# Design review of a minibinder against a DUF1330 domain-containing protein

The target was a DUF1330 domain-containing protein.

Target sequence: MSTETRHIDATEAQVQTLVTAAQHNDSPVVMVNLLAFNDGAGRDSYLRYAQAVQPHLDRVGASIVYVGDATHTVIGGEDAPWWDTILLVQYPSRAKFLEMVLDPGYRDIAEYRTAALQTSGLIATEQWIAN

Starting binder: GLDFDEVNRNADDPAARQRFVDYLYELLAELGLSAEFNPNNPFVPALVAYFTLKGNGHAEAAERLWERFYEAHERAREAREAAERLGLPR

In silico complex, binder last:
């Protein structure tokens, strides 16, 4: 199953939507990462990615603002999707996110992320309440 | 033509941003195409132009534009990192 049908990588249409949003909004963005790990060594592979990605986050001025493992659903429907970990990363702008993910050095280490995940989600957000 | 190295060295300068956008408008117009460009971080209008060309049957031109832009972007990044190591202004 491809990385697009597992929702590991953005489709071309999703990238174009993000580029259009970046054109109209240069404000900081919090990216909500929703992570479902492969059985077995998936979590360990993601930890390898997390270590390898840190220089790339630093280079574009991004920071991790929250990471937490899901323990149980407090409110949700019986068919709501499950995520193992929720990770929030703040980028100075959508353009800076694009700079990071299009860098060939990032693409080299992104394979650890692909190997880690059964499926994922990535959602750009605008803060309701500023920190 | 446009100096892509100058655009990337001056990525925060509004005048350089506008020169890049003007160039991209002209490039697309020569092929009968148009797109909305805003003069912000040059990475963004470069990608707008790339996808516009690729989606309208000009994939080779899209790849040439991106390669030229990205090589200049990398040269500018390397120069900034070198200057920082030496304590120099960007």

All structures and mutation effects described here were computed predictions, not measurements.

## The loop and the start of helix 3

Consider the binder mutations Glu36→His + Phe43→Lys, which were predicted to worsen binding greatly. Glu36 had made a backbone hydrogen bond to target Gln23, and Phe43 had rested against target Leu98, Glu99 and Leu102. The variant could not be placed reliably. A charge beside those leucines was a plausible cause, though neither mutation was isolated.

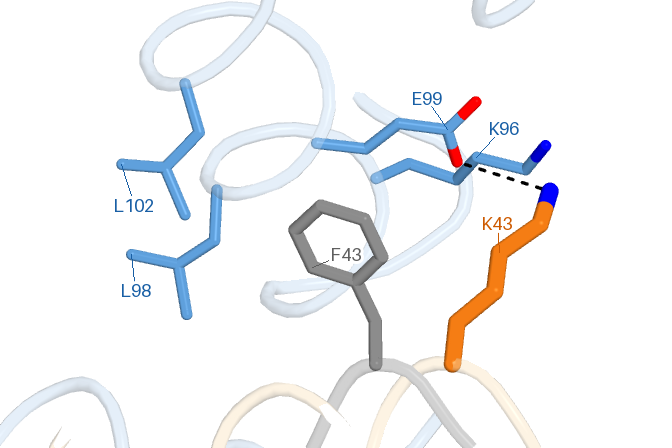
Phe43→Lys near target Lys96, Leu98, Glu99 and Leu102, with the old side chain gray, the new one orange and target residues blue. These views use one predicted model apiece and draw its polar contacts as dashes; the discussion ignores those that don't recur across predictions.

When Phe43→Leu was engineered into the starting binder, the target was predicted to find it a tighter partner. The smaller side chain settled against target Ala95, Lys96 and Glu99, and the binder shifted. Its Asn40 and Asn41 lost contacts, but Leu47, Tyr50 and Phe51 reached target Ala95, Leu102 and Val19, respectively, suggesting a better seat for helix 3. This became the best design so far.

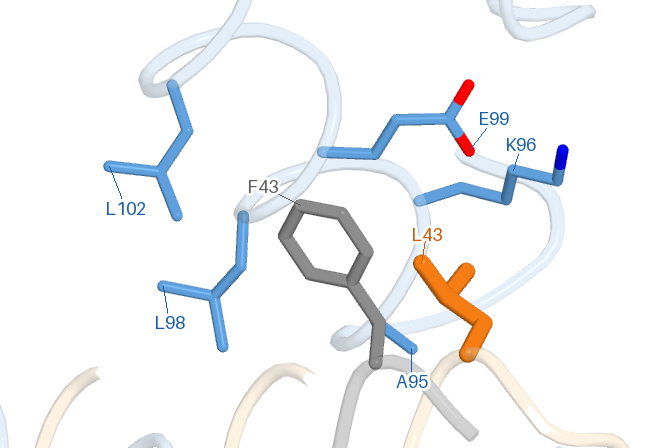
Phe43→Leu with target Ala95, Lys96, Leu98, Glu99 and Leu102.

## The polar face of helix 4

The Glu74→Asp + Arg77→Lys variant's predicted engagement with the target faded sharply. Asp74 exchanged an unfavorable neighbor, target Glu99, for a salt bridge with target Arg59, while Lys77 lost most of arginine's contact with Arg59. That packing may have mattered more than the tidier charges.

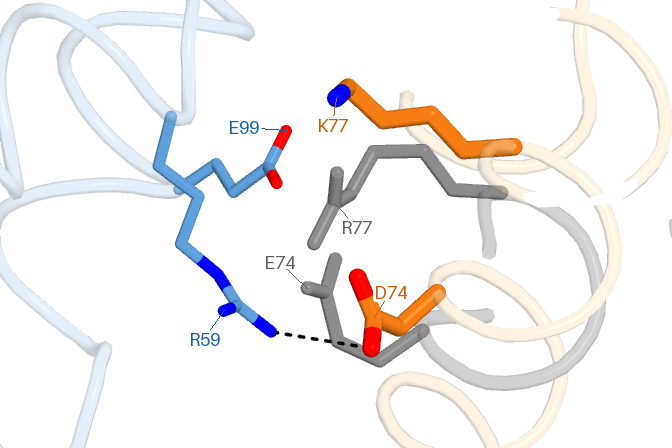
Glu74→Asp + Arg77→Lys beside target Arg59 and Glu99.

Consider Val48→Ala + Tyr70→Arg + Arg77→Glu + Leu86→Arg, which worsened modelled binding. Tyr70 had lain against target Glu99, Asp103 and Pro104 and hydrogen-bonded to Asp103; arginine kept none of this. Ala48 only grazed target Val19, Glu77 sat near the like-charged target Glu99, and position 86 stayed off the interface. Several losses probably added up.

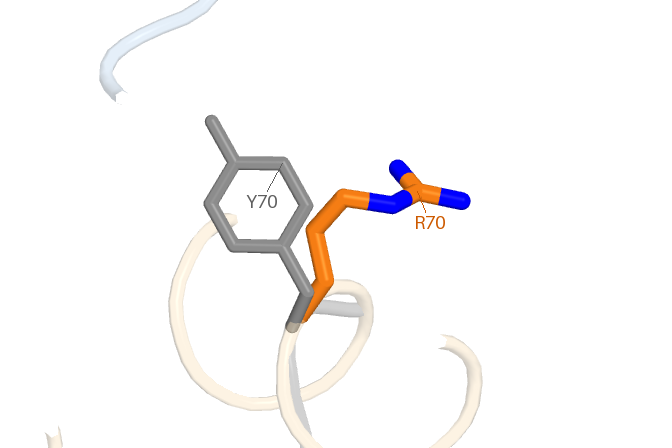
Tyr70→Arg, with the earlier binder overlaid on the new pose.

With Asn41→Asp + Tyr70→Glu built in, the binder was expected to be a looser partner. Position 41 had no lasting target contact before or after. Glu70 replaced the ring's packing and hydrogen bond with a negative charge near target Asp103, a likely source of repulsion.

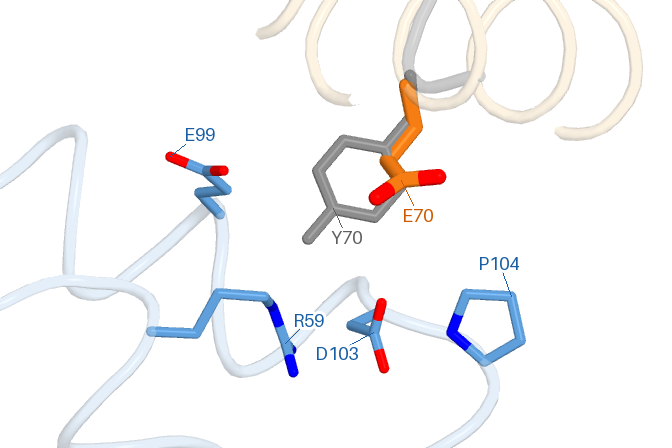
Tyr70→Glu among target Arg59, Glu99, Asp103 and Pro104.

The Glu63→Gln variant's computed engagement fell steeply. Glu63 had formed a salt bridge with target Arg107, which the neutral amide hardly reached, and binder Trp66 also lost its packing against target Glu99. Since glutamine is similar in size, the charge itself seemed important.

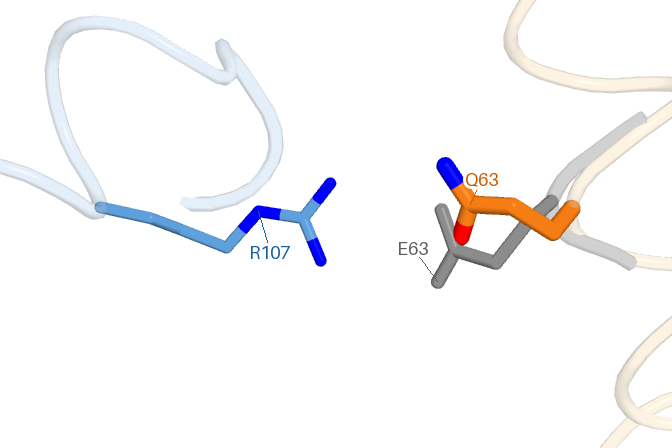
Glu63→Gln beside target Arg107.

## Helix 3 and the hydrophobic patch

Consider Leu43→Val, which greatly weakened predicted binding. Leucine had spanned target Ala95, Lys96 and Glu99, whereas valine gave no dependable complex. A shorter side chain, branched close to the backbone, may have lacked the reach or suited the helix less well.

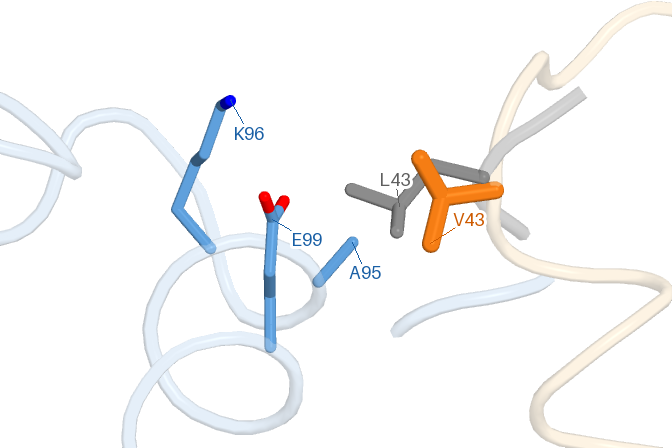
Leu43→Val with target Ala95, Lys96 and Glu99.

Once Leu47→Trp was introduced, the target was predicted to find the binder a far looser partner. Leu47 had fitted against target Ala95 and Leu98, and with tryptophan the binding mode became uncertain. The indole was probably too bulky for that space.

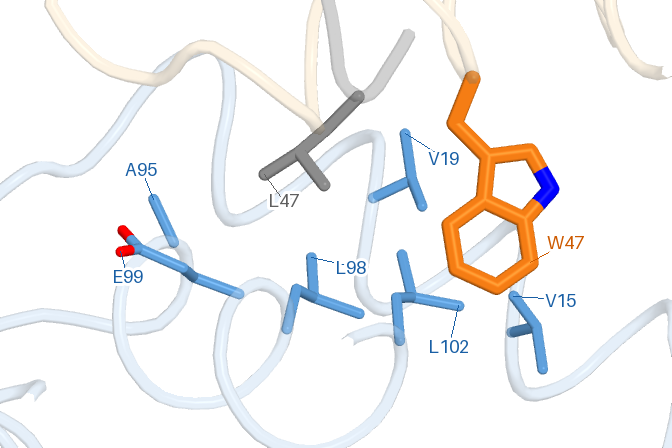
Leu47→Trp amid target Val15, Val19, Ala95, Leu98, Glu99 and Leu102.

The Leu43→Ile + Glu63→Trp + Trp66→Val + His73→Arg variant's modelled engagement dropped markedly. In a shifted pose, Ile43 retained only target Glu99, and the salt bridge to target Arg107 vanished. Val66 lost tryptophan's packing against target Glu99 and Leu102 and its hydrogen bond to the Leu102 backbone. A new salt bridge from Arg73 to target Glu99 apparently could not compensate.

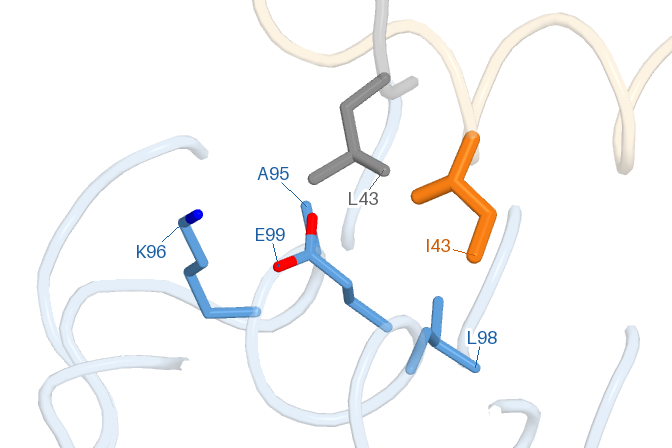
Leu43→Ile with target Ala95, Lys96, Leu98 and Glu99.

Consider Tyr50→Phe, which left predicted binding about the same. Either ring leaned on target Leu102, so the hydroxyl appeared dispensable. The best design so far kept tyrosine and still carried only Phe43→Leu.

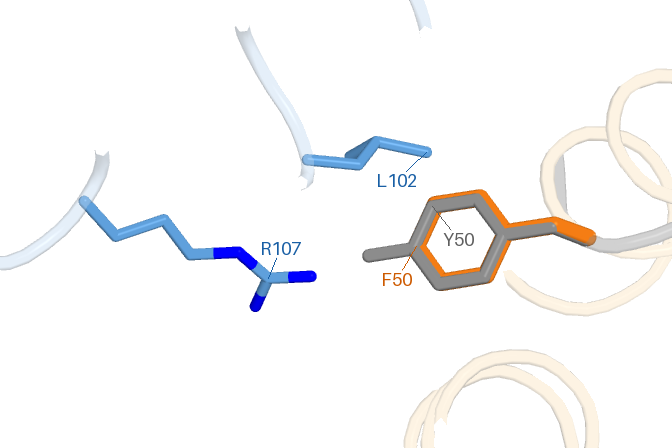
Tyr50→Phe near target Leu102 and Arg107.

## The loop beside target Gln23 and His24

Engineering in Asn38→Arg + Gly55→Ser gave the target a tighter predicted partner. Asn38 had contacted only target Gln23; Arg38 packed against and hydrogen-bonded to both Gln23 and His24. Binder Asn40 also regained its bond to the Gln23 backbone. Position 55 still just brushed target Glu12, making arginine the likelier contributor, although it was never tested alone. Both mutations were carried forward.

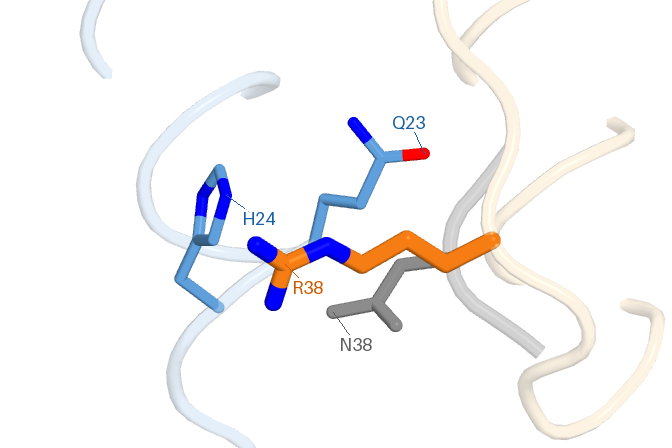
Asn38→Arg beside target Gln23 and His24.

The Phe37→His + Arg38→Thr variant's engagement was computed to fade severely. Position 37 remained marginal, while Thr38 lost target His24 and scarcely met Gln23. Threonine was probably too short to hold this edge of the interface.

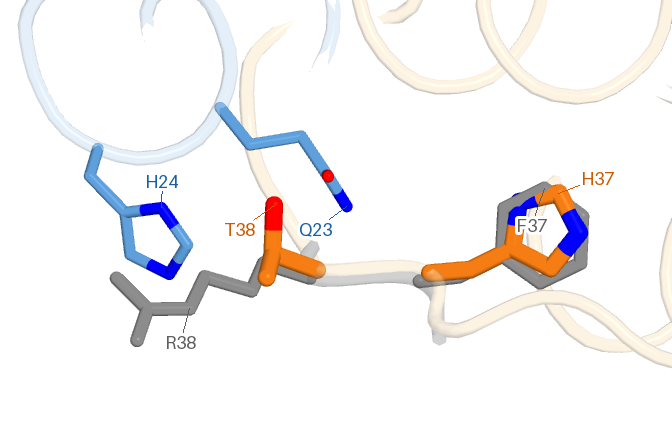
Phe37→His + Arg38→Thr beside target Gln23 and His24.

Consider the reversions Arg38→Asn + Leu43→Phe, which made predicted binding much worse. Asn38 kept target Gln23 but released His24, and Phe43 returned to target Glu99 and Leu102. The binder shifted, and its Leu47, Tyr50 and Phe51 lost the contacts they had gained earlier, supporting the idea that position 43 set the placement of helix 3.

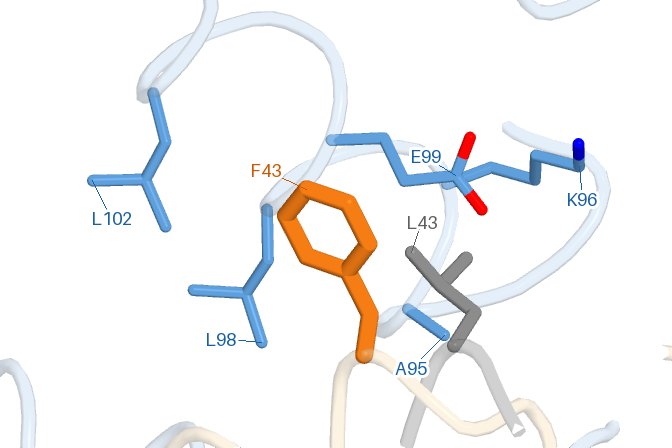
Leu43→Phe with target Ala95, Lys96, Leu98, Glu99 and Leu102.

## The surface around target Glu99

With Glu74→Gln added to the best design so far, the binder was predicted to be a much looser partner. The mutation removed a negative charge near target Glu99, yet no trustworthy pose emerged. The contacts did not explain this result.

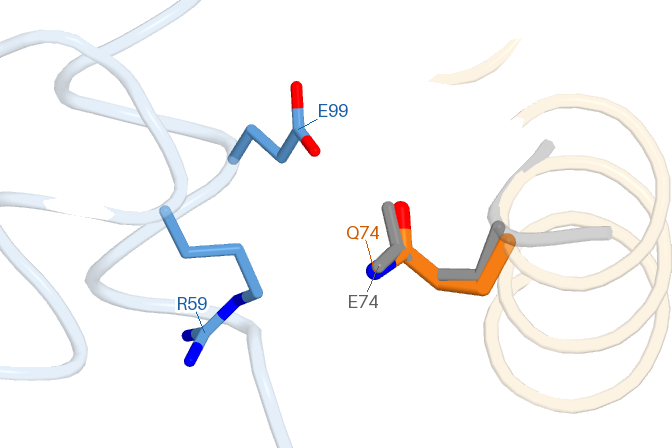
Glu74→Gln near target Arg59 and Glu99.

The Glu36→Pro + Leu43→Lys variant's expected engagement declined drastically, and its placement was unresolved. Proline may have disturbed the backbone hydrogen bond to target Gln23. Lysine may have been a poor substitute for leucine against target Ala95 and the positively charged Lys96, but the two effects could not be separated.

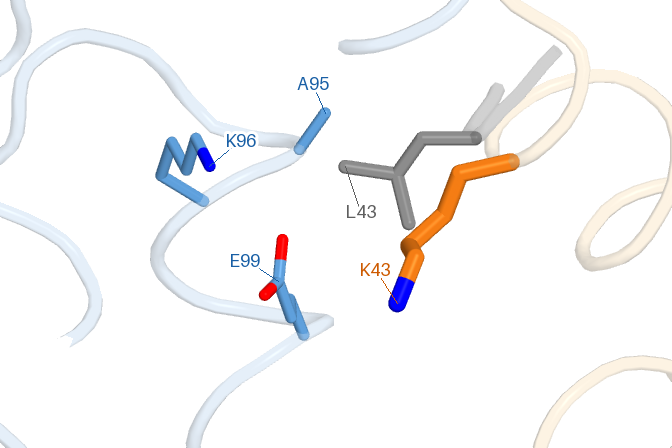
Leu43→Lys with target Ala95, Lys96 and Glu99.

Consider Asn41→Asp + Pro45→Asp + Glu74→Gln + Pro89→Ser, which improved predicted binding. Positions 41, 45 and 89 made no persistent target contact in either form, and Gln74 removed the like charge near target Glu99. Binder Val48, Trp66 and Arg77 gained packing against target Gln23, Glu99 and Arg59, respectively. Because Glu74→Gln alone had fared badly, the gain seemed to require at least one companion, perhaps acting through backbone shape. All four entered the best design so far.

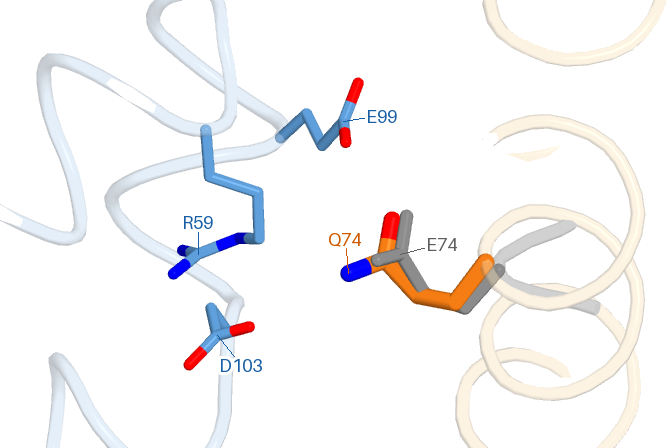
Glu74→Gln with target Arg59, Glu99 and Asp103.

## The aromatic residues around target Leu102

Building in Phe37→Tyr + Phe51→Val + Trp66→Gln + Arg77→Phe produced a far looser modelled partner, with no credible docking arrangement. Phe51 had covered target Val15, Val19, Leu98 and Leu102, Trp66 had held target Glu99 and Leu102, and Arg77 had lain against target Arg59; Phe37 had been peripheral. Removing two central rings probably cost much of the packing.

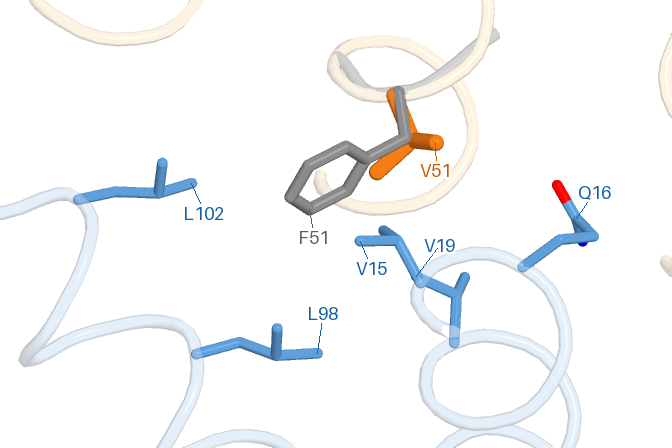
Phe51→Val overlaid on the earlier pose, with target Val15, Gln16, Val19, Leu98 and Leu102.

The Phe51→Tyr + Gln74→Glu variant's predicted engagement weakened. Tyr51 kept phenylalanine's nonpolar neighbors, among which a hydroxyl may have been costly to bury. Glu74 formed a salt bridge with target Arg59 but again approached target Glu99. Either mutation could have been responsible, and neither was kept.

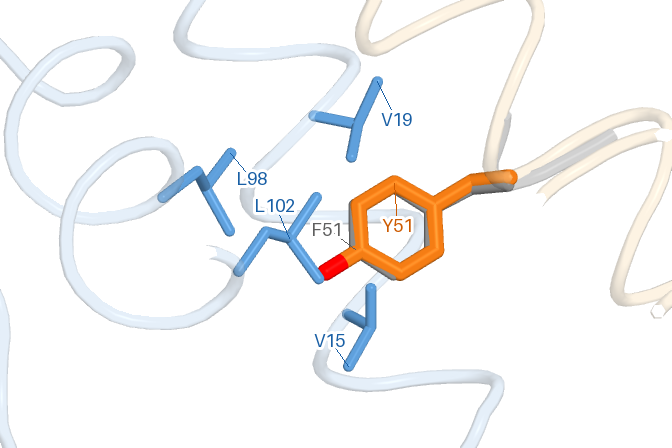
Phe51→Tyr against target Val15, Val19, Leu98 and Leu102.

## The whole interface

The best design overall carried Asn38→Arg + Asn41→Asp + Phe43→Leu + Pro45→Asp + Gly55→Ser + Glu74→Gln + Pro89→Ser. Its interface was modelled with confidence, and it was predicted to bind far better than the starting binder.

Final binder: GLDFDEVNRNADDPAARQRFVDYLYELLAELGLSAEFRPNDPLVDALVAYFTLKSNGHAEAAERLWERFYEAHQRAREAREAAERLGLSR

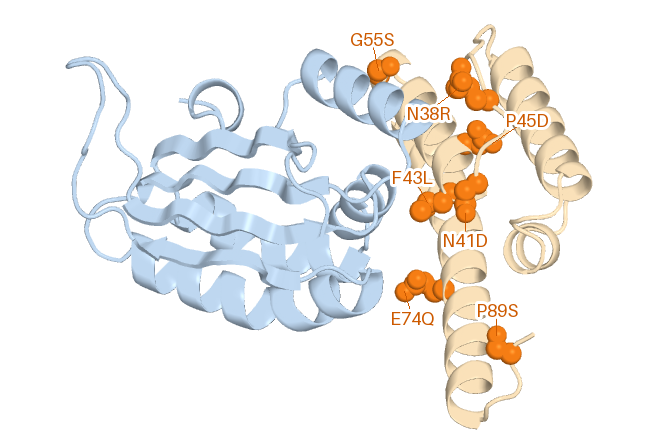
The final complex, with the target pale blue, the binder pale orange and side chains that differ from the start as orange spheres.

The predictions favored a closely fitted nonpolar face on binder helix 3: leucine at 43 and 47 around target Ala95, valine at 44 and 48 near target Gln23, tyrosine or phenylalanine at 50, and phenylalanine at 51 over target Val15, Val19, Leu98 and Leu102. In the loop, they favored arginine at 38 reaching target His24, with Glu36 and Asn40 bonded to target Gln23.

On helix 4, the favored designs kept a negative charge at 63 for target Arg107, tryptophan at 66 for target Leu102, tyrosine at 70 for target Asp103 and Pro104, and arginine at 77 against target Arg59. Glutamine at 74 was favored only in combination.

The clearest things to avoid were valine or phenylalanine at 43, tryptophan at 47 and a neutral amide at 63. Designs with several mutations also argued, less directly, against lysine at 43, threonine at 38, a charge at 70 and smaller side chains at 51 or 66. No design that added a salt bridge improved predicted binding, so preserving the packing appeared the safer priority.